# Changes to a minibinder against a pyruvate:ferredoxin oxidoreductase core domain

The binder covered a short helix, a loop and a neighbouring strand on a bacterial pyruvate:ferredoxin oxidoreductase core domain-containing protein. This surface mixed charged side chains with exposed leucine and aromatic rings. All structures and binding effects described here were computed, and none was measured.

Target sequence: MEEYNLEGAEIVFAAYGTVSRIVKNAIKALEKEGIKAGLIRPITLWPFPKANFLKAADMPSVKAFMSVEMSMGQMVEDVELSVKGKKPVYFYGRTGGMIPTPKAIVEEAKKILGGAK

Starting binder, 94 residues: DDDDEVYREEFTFTVNGKEVKVRLLVLHLKKEGKYVVFPRFNSENLSEDEIKEVERLVREAIKEKYGVKDIKGQGHSHNLGGSPTYFLNLIFDQ

Structure prediction before any mutation:
Amino acid sequence: MEEYNLEGAEIVFAAYGTVSRIVKNAIKALEKEGIKAGLIRPITLWPFPKANFLKAADMPSVKAFMSVEMSMGQMVEDVELSVKGKKPVYFYGRTGGMIPTPKAIVEEAKKILGGAK
Amino acid sequence: DDDDEVYREEFTFTVNGKEVKVRLLVLHLKKEGKYVVFPRFNSENLSEDEIKEVERLVREAIKEKYGVKDIKGQGHSHNLGGSPTYFLNLIFDQ
């Protein structure tokens, strides 16, 4: 598992595989807008790194999680179970070869942190 | 994940003639005497008012099933480019 840019993060992404690179680009873009964001990247989904997500959920700066996937939610439930409802967990995912863009991830994160639904 | 229980539930509602299936992932935190429930449903063909009505119905069904009066938590929409799904994070005491 990899932890990326967690210190002071307001939102923590979960992503693995090639999607994690796209998320790191989104994190850099968010930082340019004054929003701190981090990533927890599982290397494998079993065992799932529950402790890392739970520790991040206890960080006062962290307001939300977002699972970013190229699926209909293979990982988001594992994140939800790890965070145990301490912070909201959002989902952004596509199937059929559609790839999340850094711009789309940034806009969704801003809606979440700005108090929009 | 000590003696925590994880299981699934499903509710089906009709809102304005539309059938809405709500799938729940249930986490029972035995040591803490709490439930954390993650309902979700496809919101693609639902208006904002219809989503609120489904959320109300889900909350009432949980209150009845578990015999509880107070449920904390809120809902949120997911991404702009996928199949729209409405998520809820609901917490209540045993």

The binder's first three strands lay against the target's helix (Glu77, Glu80, Leu81) and loop (Lys84), while its fourth and fifth reached the target's strand (Val89, Tyr90, Phe91). Every change was made in the binder, and each mutant was compared with the incumbent, the best design so far.

## Mutant 1

The changes p.Leu27Ala and p.Leu29Lys altered strand 2, where both leucines packed against target Lys84 and Leu27 also met Leu81. Predicted binding was greatly reduced, with no reliable docking position. Alanine probably left a gap, and the new lysine may have repelled the target's.

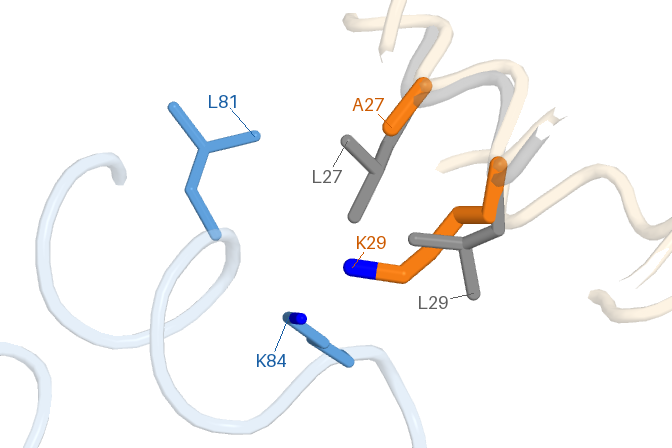
Changes p.Leu27Ala and p.Leu29Lys, overlaid on the earlier pose near target Leu81 and Lys84, with old side chains gray, new ones orange and target residues blue. Each close-up shows one of several predicted models, with close polar atoms joined by dashes; only those that persist from model to model count as bonds in the text.

## Mutant 2

This mutant combined p.Phe38Met, p.Ser77Arg and p.Asn79Gln. Phe38, in strand 3, rested on target Glu80; Ser77 had no stable partner, and Asn79 grazed target Gly93.

Predicted binding was sharply reduced. Met38 lay against target Val76, Glu77 and Glu80, while Arg77 and Gln79 found no partner. Binder Arg40 gained hydrogen bonds to the target backbone, but Val36 left target Lys84. Flexible methionine may have substituted poorly for a rigid ring.

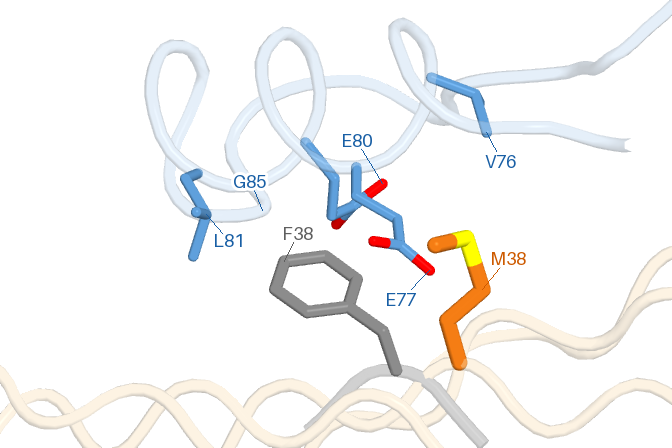
Change p.Phe38Met beside target Val76, Glu77, Glu80 and Leu81.

## Mutant 3

Next came p.Arg8Tyr, p.Phe38His and p.Gly81Glu. Arg8, in strand 1, formed a salt bridge with target Glu77, Phe38 covered target Glu80, and the loop residue Gly81 brushed target Arg94.

Predicted binding was greatly reduced, and the complex could not be placed with confidence. The lost charge pair, a more polar ring or a crowded loop could each have contributed.

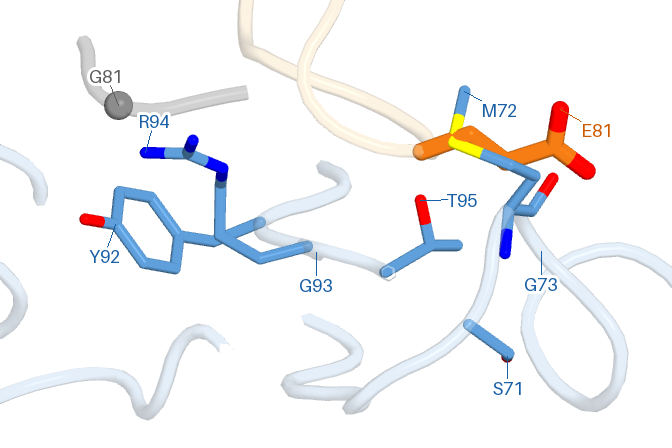
Change p.Gly81Glu, overlaid on the earlier pose near target Met72, Gly93 and Arg94.

## Mutant 4

With p.Arg8Leu and p.Leu80Phe, the arginine paired with target Glu77 was replaced along with a loop leucine that had no steady contact. Predicted binding was reduced. Phe80 reached target Phe91, but Leu8 touched nothing consistently, suggesting that the new aromatic contact did not repay the lost salt bridge.

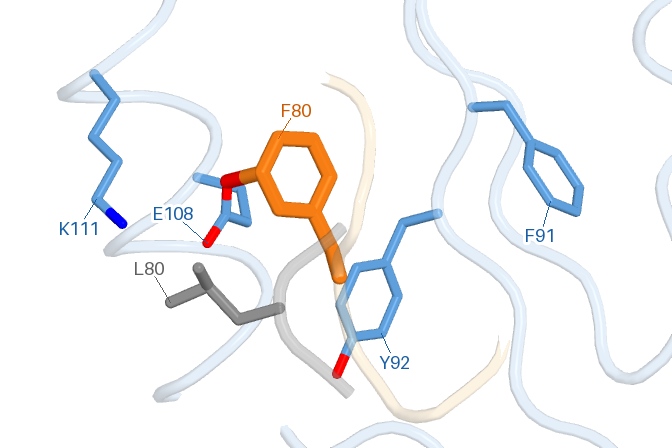
Change p.Leu80Phe near target Phe91, Tyr92 and Glu108.

## Mutant 5

Here the changes were p.Leu25Glu, p.His78Lys and p.Leu80Tyr. Leu25, in strand 2, packed against target Glu77 and Leu81; His78 leaned on target Phe91, and Leu80 was unengaged.

This greatly reduced predicted binding and left no trustworthy pose. A carboxylate between an acid and a leucine seemed a likely liability, although the loop changes were not separated from it.

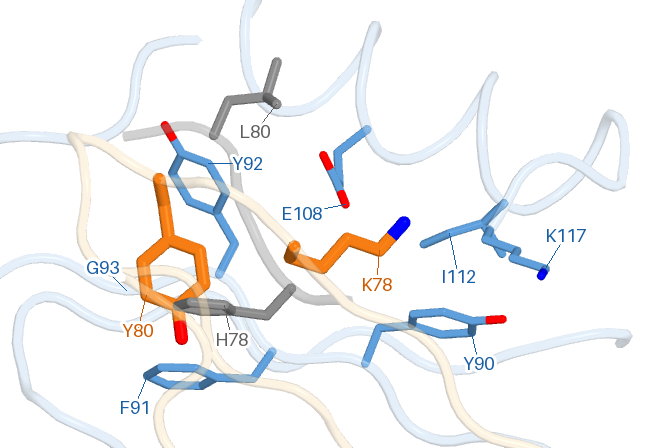
Changes p.Leu80Tyr and p.His78Lys, overlaid on the earlier pose near target Tyr90, Phe91 and Tyr92.

## Mutant 6

The pair p.Val36Asn and p.Ile91Val affected a strand 3 valine touching target Lys84 and a strand 5 isoleucine without a regular partner. Predicted binding was reduced. Asn36 only skimmed target Lys84 and Gly85, and Val91 made no lasting contact. A polar amide probably suited the lysine's hydrocarbon stem less well than valine had.

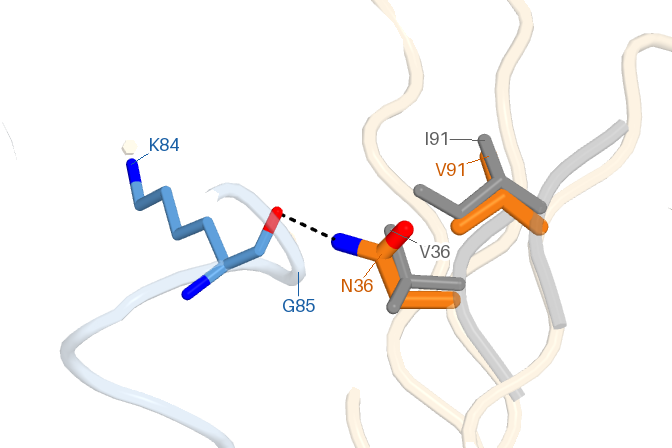
Changes p.Val36Asn and p.Ile91Val with target Lys84 and Gly85.

## Mutant 7

In p.Glu48Val and p.Asn79His, the old residues were a helix glutamate with no target partner and the loop asparagine grazing target Gly93. Predicted binding was essentially unchanged, and the incumbent stayed. Val48 remained unengaged, His79 brushed target Glu108, and binder Leu29 lost its contact with target Lys84. Both changed positions appeared peripheral.

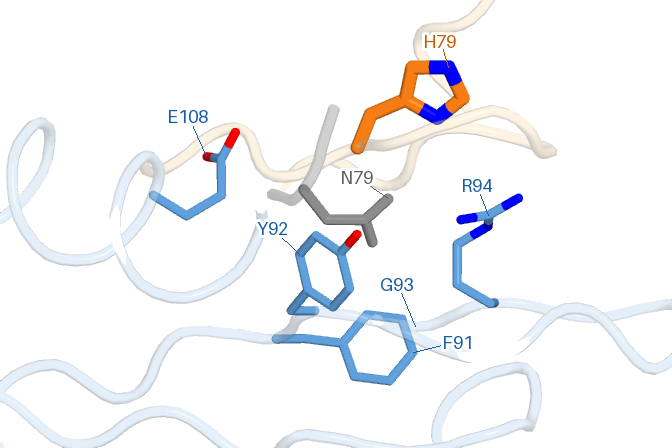
Change p.Asn79His near target Gly93, Arg94 and Glu108.

## Mutant 8

The changes p.Glu48Arg and p.Ser77Asp replaced residues in the helix and strand 4, neither in steady contact with the target. They left predicted binding about unchanged and were not kept. The new side chains also lacked partners, which probably explained why their charges were tolerated.

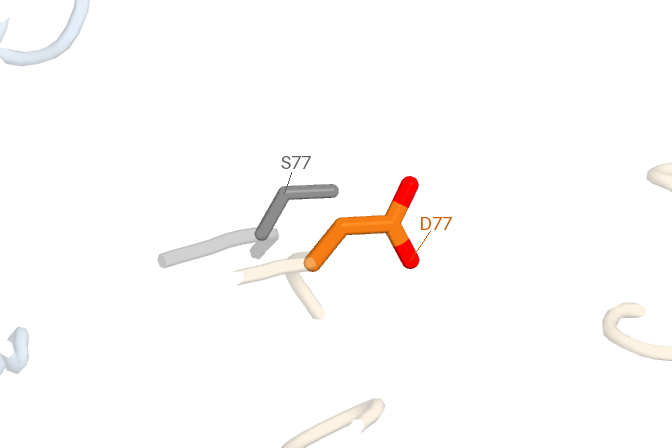
Change p.Ser77Asp, with no target residue close enough to draw.

## Mutant 9

This mutant carried p.Leu29Asp, p.Arg40Ala and p.Leu80Tyr. Leu29 touched target Lys84, and Leu80 was free. Arg40, in strand 3, packed on target Glu77 and formed salt bridges with it and Glu80.

Predicted binding was reduced. Asp29 paired with target Lys84, and Tyr80 lay against target Met72, Gly73 and Phe91, hydrogen-bonding to the Met72 backbone. However, Ala40 reached nothing and binder Leu27 left target Leu81. Losing the arginine's grip on the acidic helix plausibly outweighed the gains.

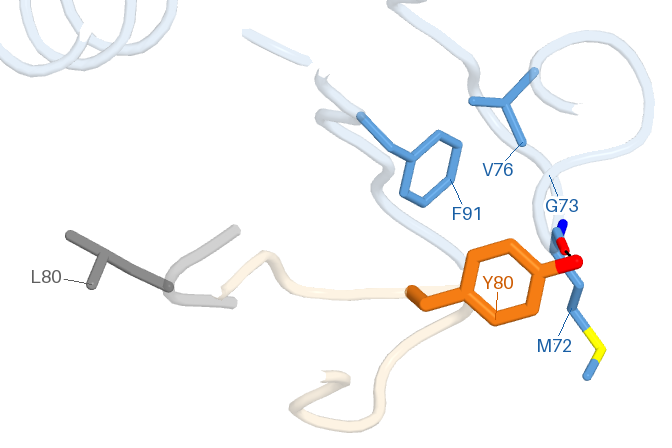
Change p.Leu80Tyr near target Met72, Gly73 and Phe91, with the old binder overlaid on the new pose.

## Mutant 10

Two earlier changes, p.Leu27Ala and p.Phe38His, were combined at residues that together covered target Glu80, Leu81 and Lys84. Predicted binding was severely reduced, and no dependable arrangement emerged. Both changes removed nonpolar bulk from the same patch, which probably needed that cover.

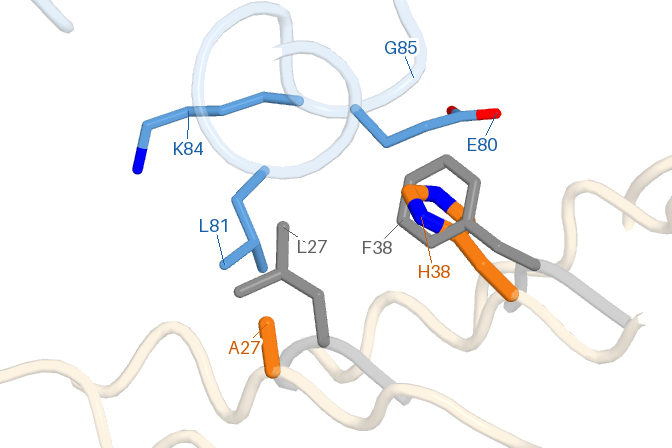
Changes p.Phe38His and p.Leu27Ala beside target Glu80, Leu81 and Lys84.

## Mutant 11

The changes were p.Val36Asp, p.Arg40Tyr and p.Asn79Phe. Val36 met target Lys84, Arg40 bridged target Glu77 and Glu80, and Asn79 lay just within reach of target Gly93.

Predicted binding was greatly reduced, without a credible pose. Trading a positive charge for a negative one along strand 3 probably made it a poor match for the acidic helix.

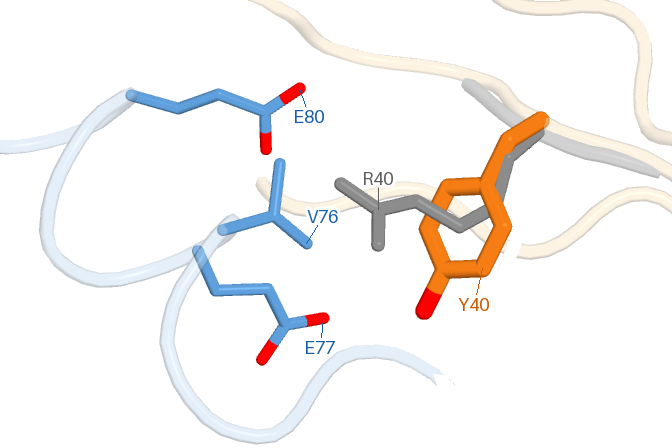
Change p.Arg40Tyr, overlaid on the earlier pose beside target Val76, Glu77 and Glu80.

## Mutant 12

The pair p.Phe38Trp and p.Thr85Leu replaced the ring on target Glu80 and an unengaged threonine in strand 5. Predicted binding was improved, and this mutant became the incumbent.

Trp38 spanned target Glu80 and Leu81, while Leu85 reached target Met72. Binder Ser77 and Leu80 gained packing on target Tyr90 and Tyr92, respectively; Val36 shifted from target Lys84 to Gly85, and His78 left target Phe91. Broader nonpolar coverage probably helped, though neither change could be credited alone.

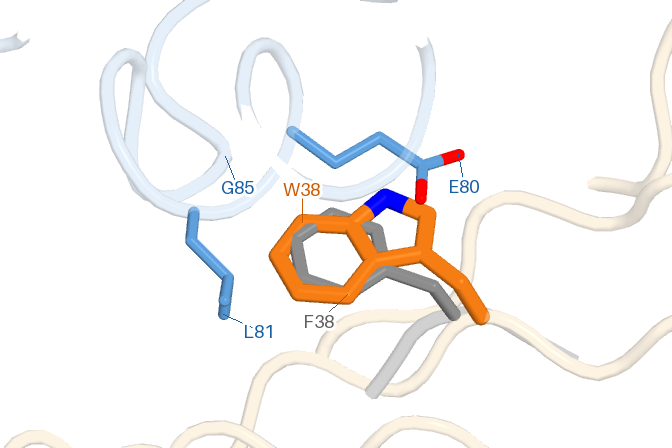
Change p.Phe38Trp beside target Glu80, Leu81 and Gly85.

## Mutant 13

On the new incumbent, p.Arg40Tyr and p.Leu80Tyr were tested together. Arg40 paired with target Glu77, and Leu80 now nestled among target Tyr90, Phe91, Tyr92 and Glu108.

Predicted binding was greatly reduced. Tyr40 scarcely reached target Glu77, Tyr80 retained only target Glu108, and binder Ser83 left target Gly93. The mutant apparently loosened its hold on both helix and strand.

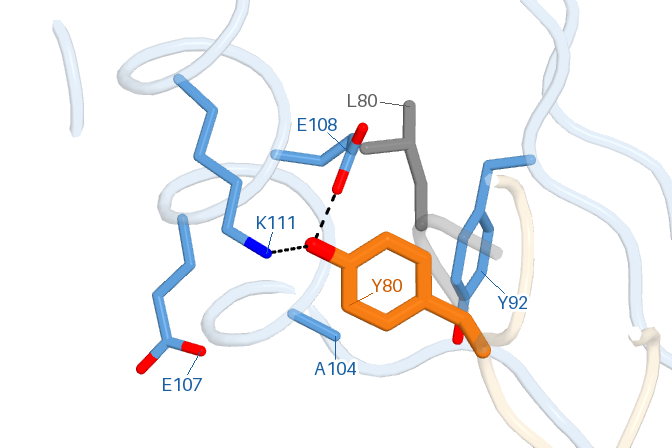
Change p.Leu80Tyr near target Tyr92, Glu108 and Lys111, with the old binder overlaid on the new pose.

## Mutant 14

This mutant combined p.Val6Ala, p.Arg23Met and p.Val36Ile across the first three strands. The old residues packed on target Leu81, grazed Glu77 and packed on Gly85, respectively.

The result was reduced predicted binding. Ala6 still touched target Leu81, Met23 had no partner, and Ile36 moved to target Lys84. Binder Arg40 gained a hydrogen bond to target Gly73, while Ser77 left target Tyr90. Thinner cover over the leucine or less positive charge near the helix might have been responsible.

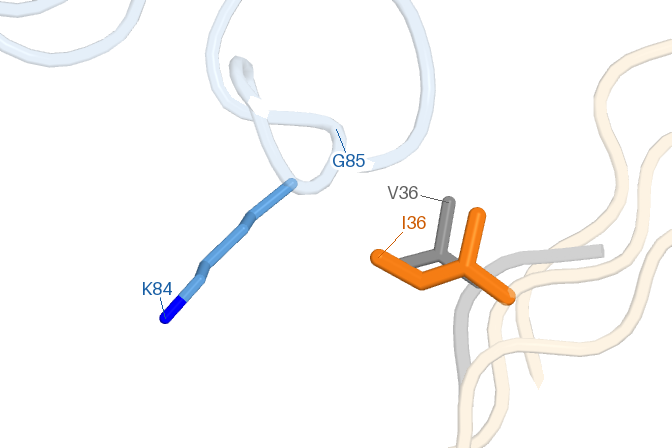
Change p.Val36Ile beside target Lys84 and Gly85.

## Mutant 15

In p.Gly75Ala and p.Phe87Ile, the old residues were an unengaged strand 4 glycine and a strand 5 ring against target Val76 and Phe91. Predicted binding was improved, and both changes were carried forward.

Ala75 brushed target Pro88, and Ile87 lightly touched target Val76, Glu80 and Phe91. Binder Leu85 moved from target Met72 to Phe91, and Val36 returned to target Lys84. These contacts did not clearly explain the gain; replacing glycine and adding a β-branched residue may have steadied the sheet.

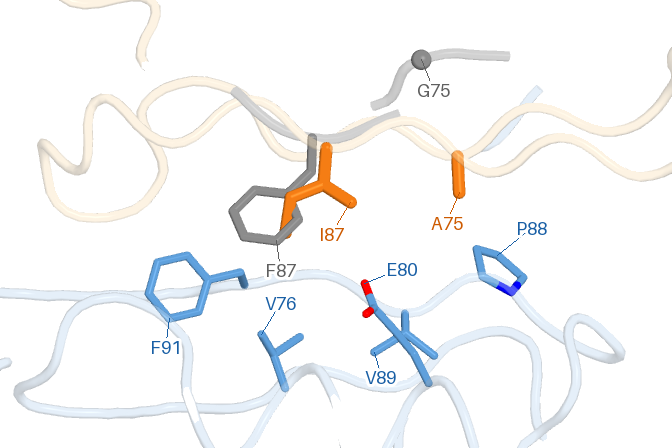
Changes p.Phe87Ile and p.Gly75Ala near target Val76, Glu80, Pro88 and Phe91.

## Mutant 16

The changes p.Ile87Ala and p.Ile91Val shortened two strand 5 residues, the first skimming target Val76, Glu80 and Phe91, the second now packed on target Gly85. Predicted binding was reduced. Neither replacement kept a steady contact, and binder Arg40 lost its packing on target Glu77. The shorter side chains probably left the interface underfilled.

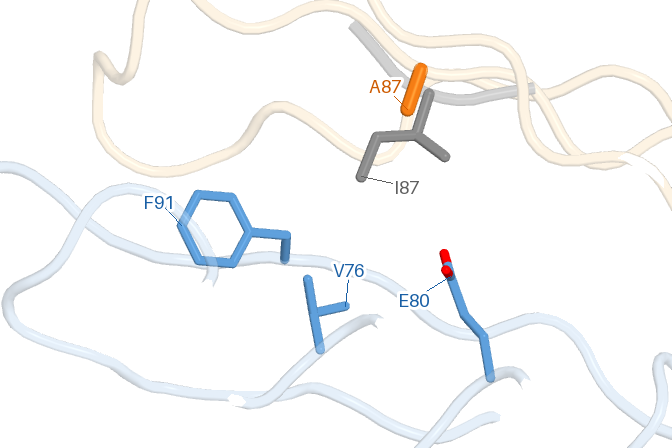
Change p.Ile87Ala near target Val76, Glu80 and Phe91.

## Mutant 17

Next were p.Lys52Glu, p.Gly73Val and p.Asn89Gln. Binder Lys52 (helix) and Gly73 (strand 4) had no partners, and Asn89 (strand 5) just reached target Gly85.

The combination improved predicted binding and became the incumbent. Gln89 hydrogen-bonded to the backbone of target Lys87 and Val89 and packed on Pro88. Binder Gln74 gained a hydrogen bond to target Gly85 and Ala75 reached target Tyr90, although Trp38 left target Leu81. Glutamine's extra reach offered a plausible explanation, but Glu52 and Val73, still without contacts, may have helped through the fold.

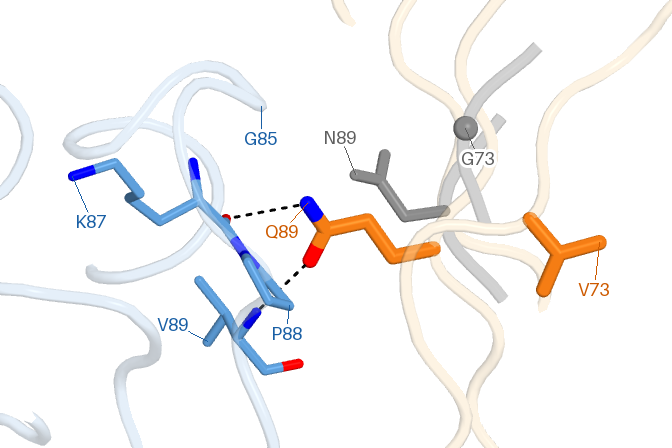
Changes p.Asn89Gln and p.Gly73Val near target Gly85, Lys87, Pro88 and Val89.

## Mutant 18

With p.Leu27Gln and p.Ser77Glu, the old residues were a leucine on target Lys84 and a serine that now packed against target Phe91 and hydrogen-bonded to its backbone.

Predicted binding was reduced. Gln27 touched target Leu81 and Lys84, with a hydrogen bond to the Leu81 backbone; binder Glu77 kept the serine's contacts and added target Tyr90. Yet binder Leu80 and Ser83 lost their backbone hydrogen bonds to target Gly93, which perhaps mattered more.

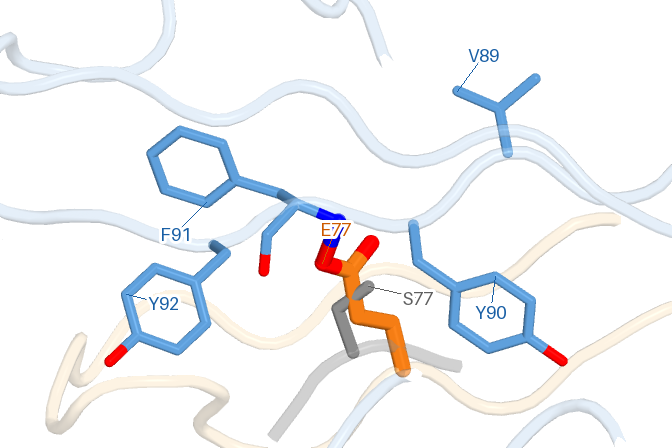
Change p.Ser77Glu beside target Val89, Tyr90, Phe91 and Tyr92.

## Mutant 19

The changes were p.Ala75Tyr, p.Leu80Met and p.Leu85Met. Ala75 packed on target Pro88 and Tyr90, and Leu85 on target Met72 and Phe91. Leu80 sat among the target's aromatic rings, its backbone bonded to target Gly93.

Predicted binding was reduced. Tyr75 touched target Pro88 and hydrogen-bonded to Val89. Met80 reached target Ile112, and its backbone bond moved to target Phe91. Met85 merely grazed target Met72, while binder Pro84 left that residue and Ser83 lost its bond to target Gly93. The longer side chains seemed to displace the loop.

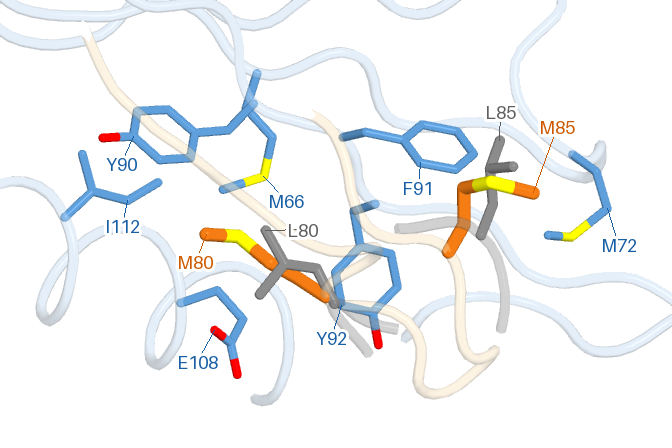
Changes p.Leu80Met and p.Leu85Met near target Met72, Tyr90, Phe91, Tyr92 and Ile112.

## The final design and what the target favored

Mutant 17 was the best design, with a confidently modelled interface and greatly improved predicted binding over the start. It carried p.Phe38Trp, p.Lys52Glu, p.Gly73Val, p.Gly75Ala, p.Thr85Leu, p.Phe87Ile and p.Asn89Gln.

Final sequence: DDDDEVYREEFTFTVNGKEVKVRLLVLHLKKEGKYVVWPRFNSENLSEDEIEEVERLVREAIKEKYGVKDIKVQAHSHNLGGSPLYILQLIFDQ

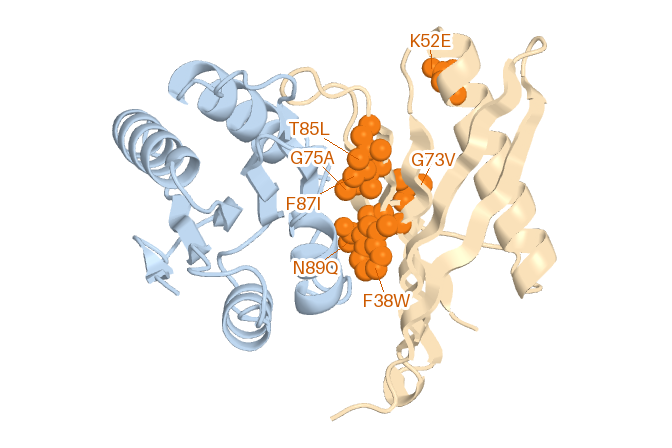
The final complex, with the target pale blue, the binder pale orange and side chains differing from the start as orange spheres.

Because changes always came in groups, each preference below remained an inference. Along the target's helix, the predictions favored binder Arg8 and Arg40 opposite Glu77 and Glu80, with a large aromatic ring at position 38. Over target Leu81, Lys84 and Gly85, they favored aliphatic side chains at binder positions 6, 25, 27, 29 and 36, with Asp4 supplying the lysine's countercharge.

Along the target's strand, they favored small residues at binder positions 75 and 77, leucine at 80 and 85, and isoleucine at 87 against the aromatic rings and Met72. Exposed target backbone suited binder Gln74 and Gln89, and target Gly93 paired with the backbone of binder Leu80 and Ser83.

The predictions disfavored removing either arginine, shrinking the nonpolar cover or making it polar, and placing longer or aromatic residues at position 80. New contacts did not improve predicted binding when they came at the expense of Arg40's salt bridges or the backbone pairing with target Gly93.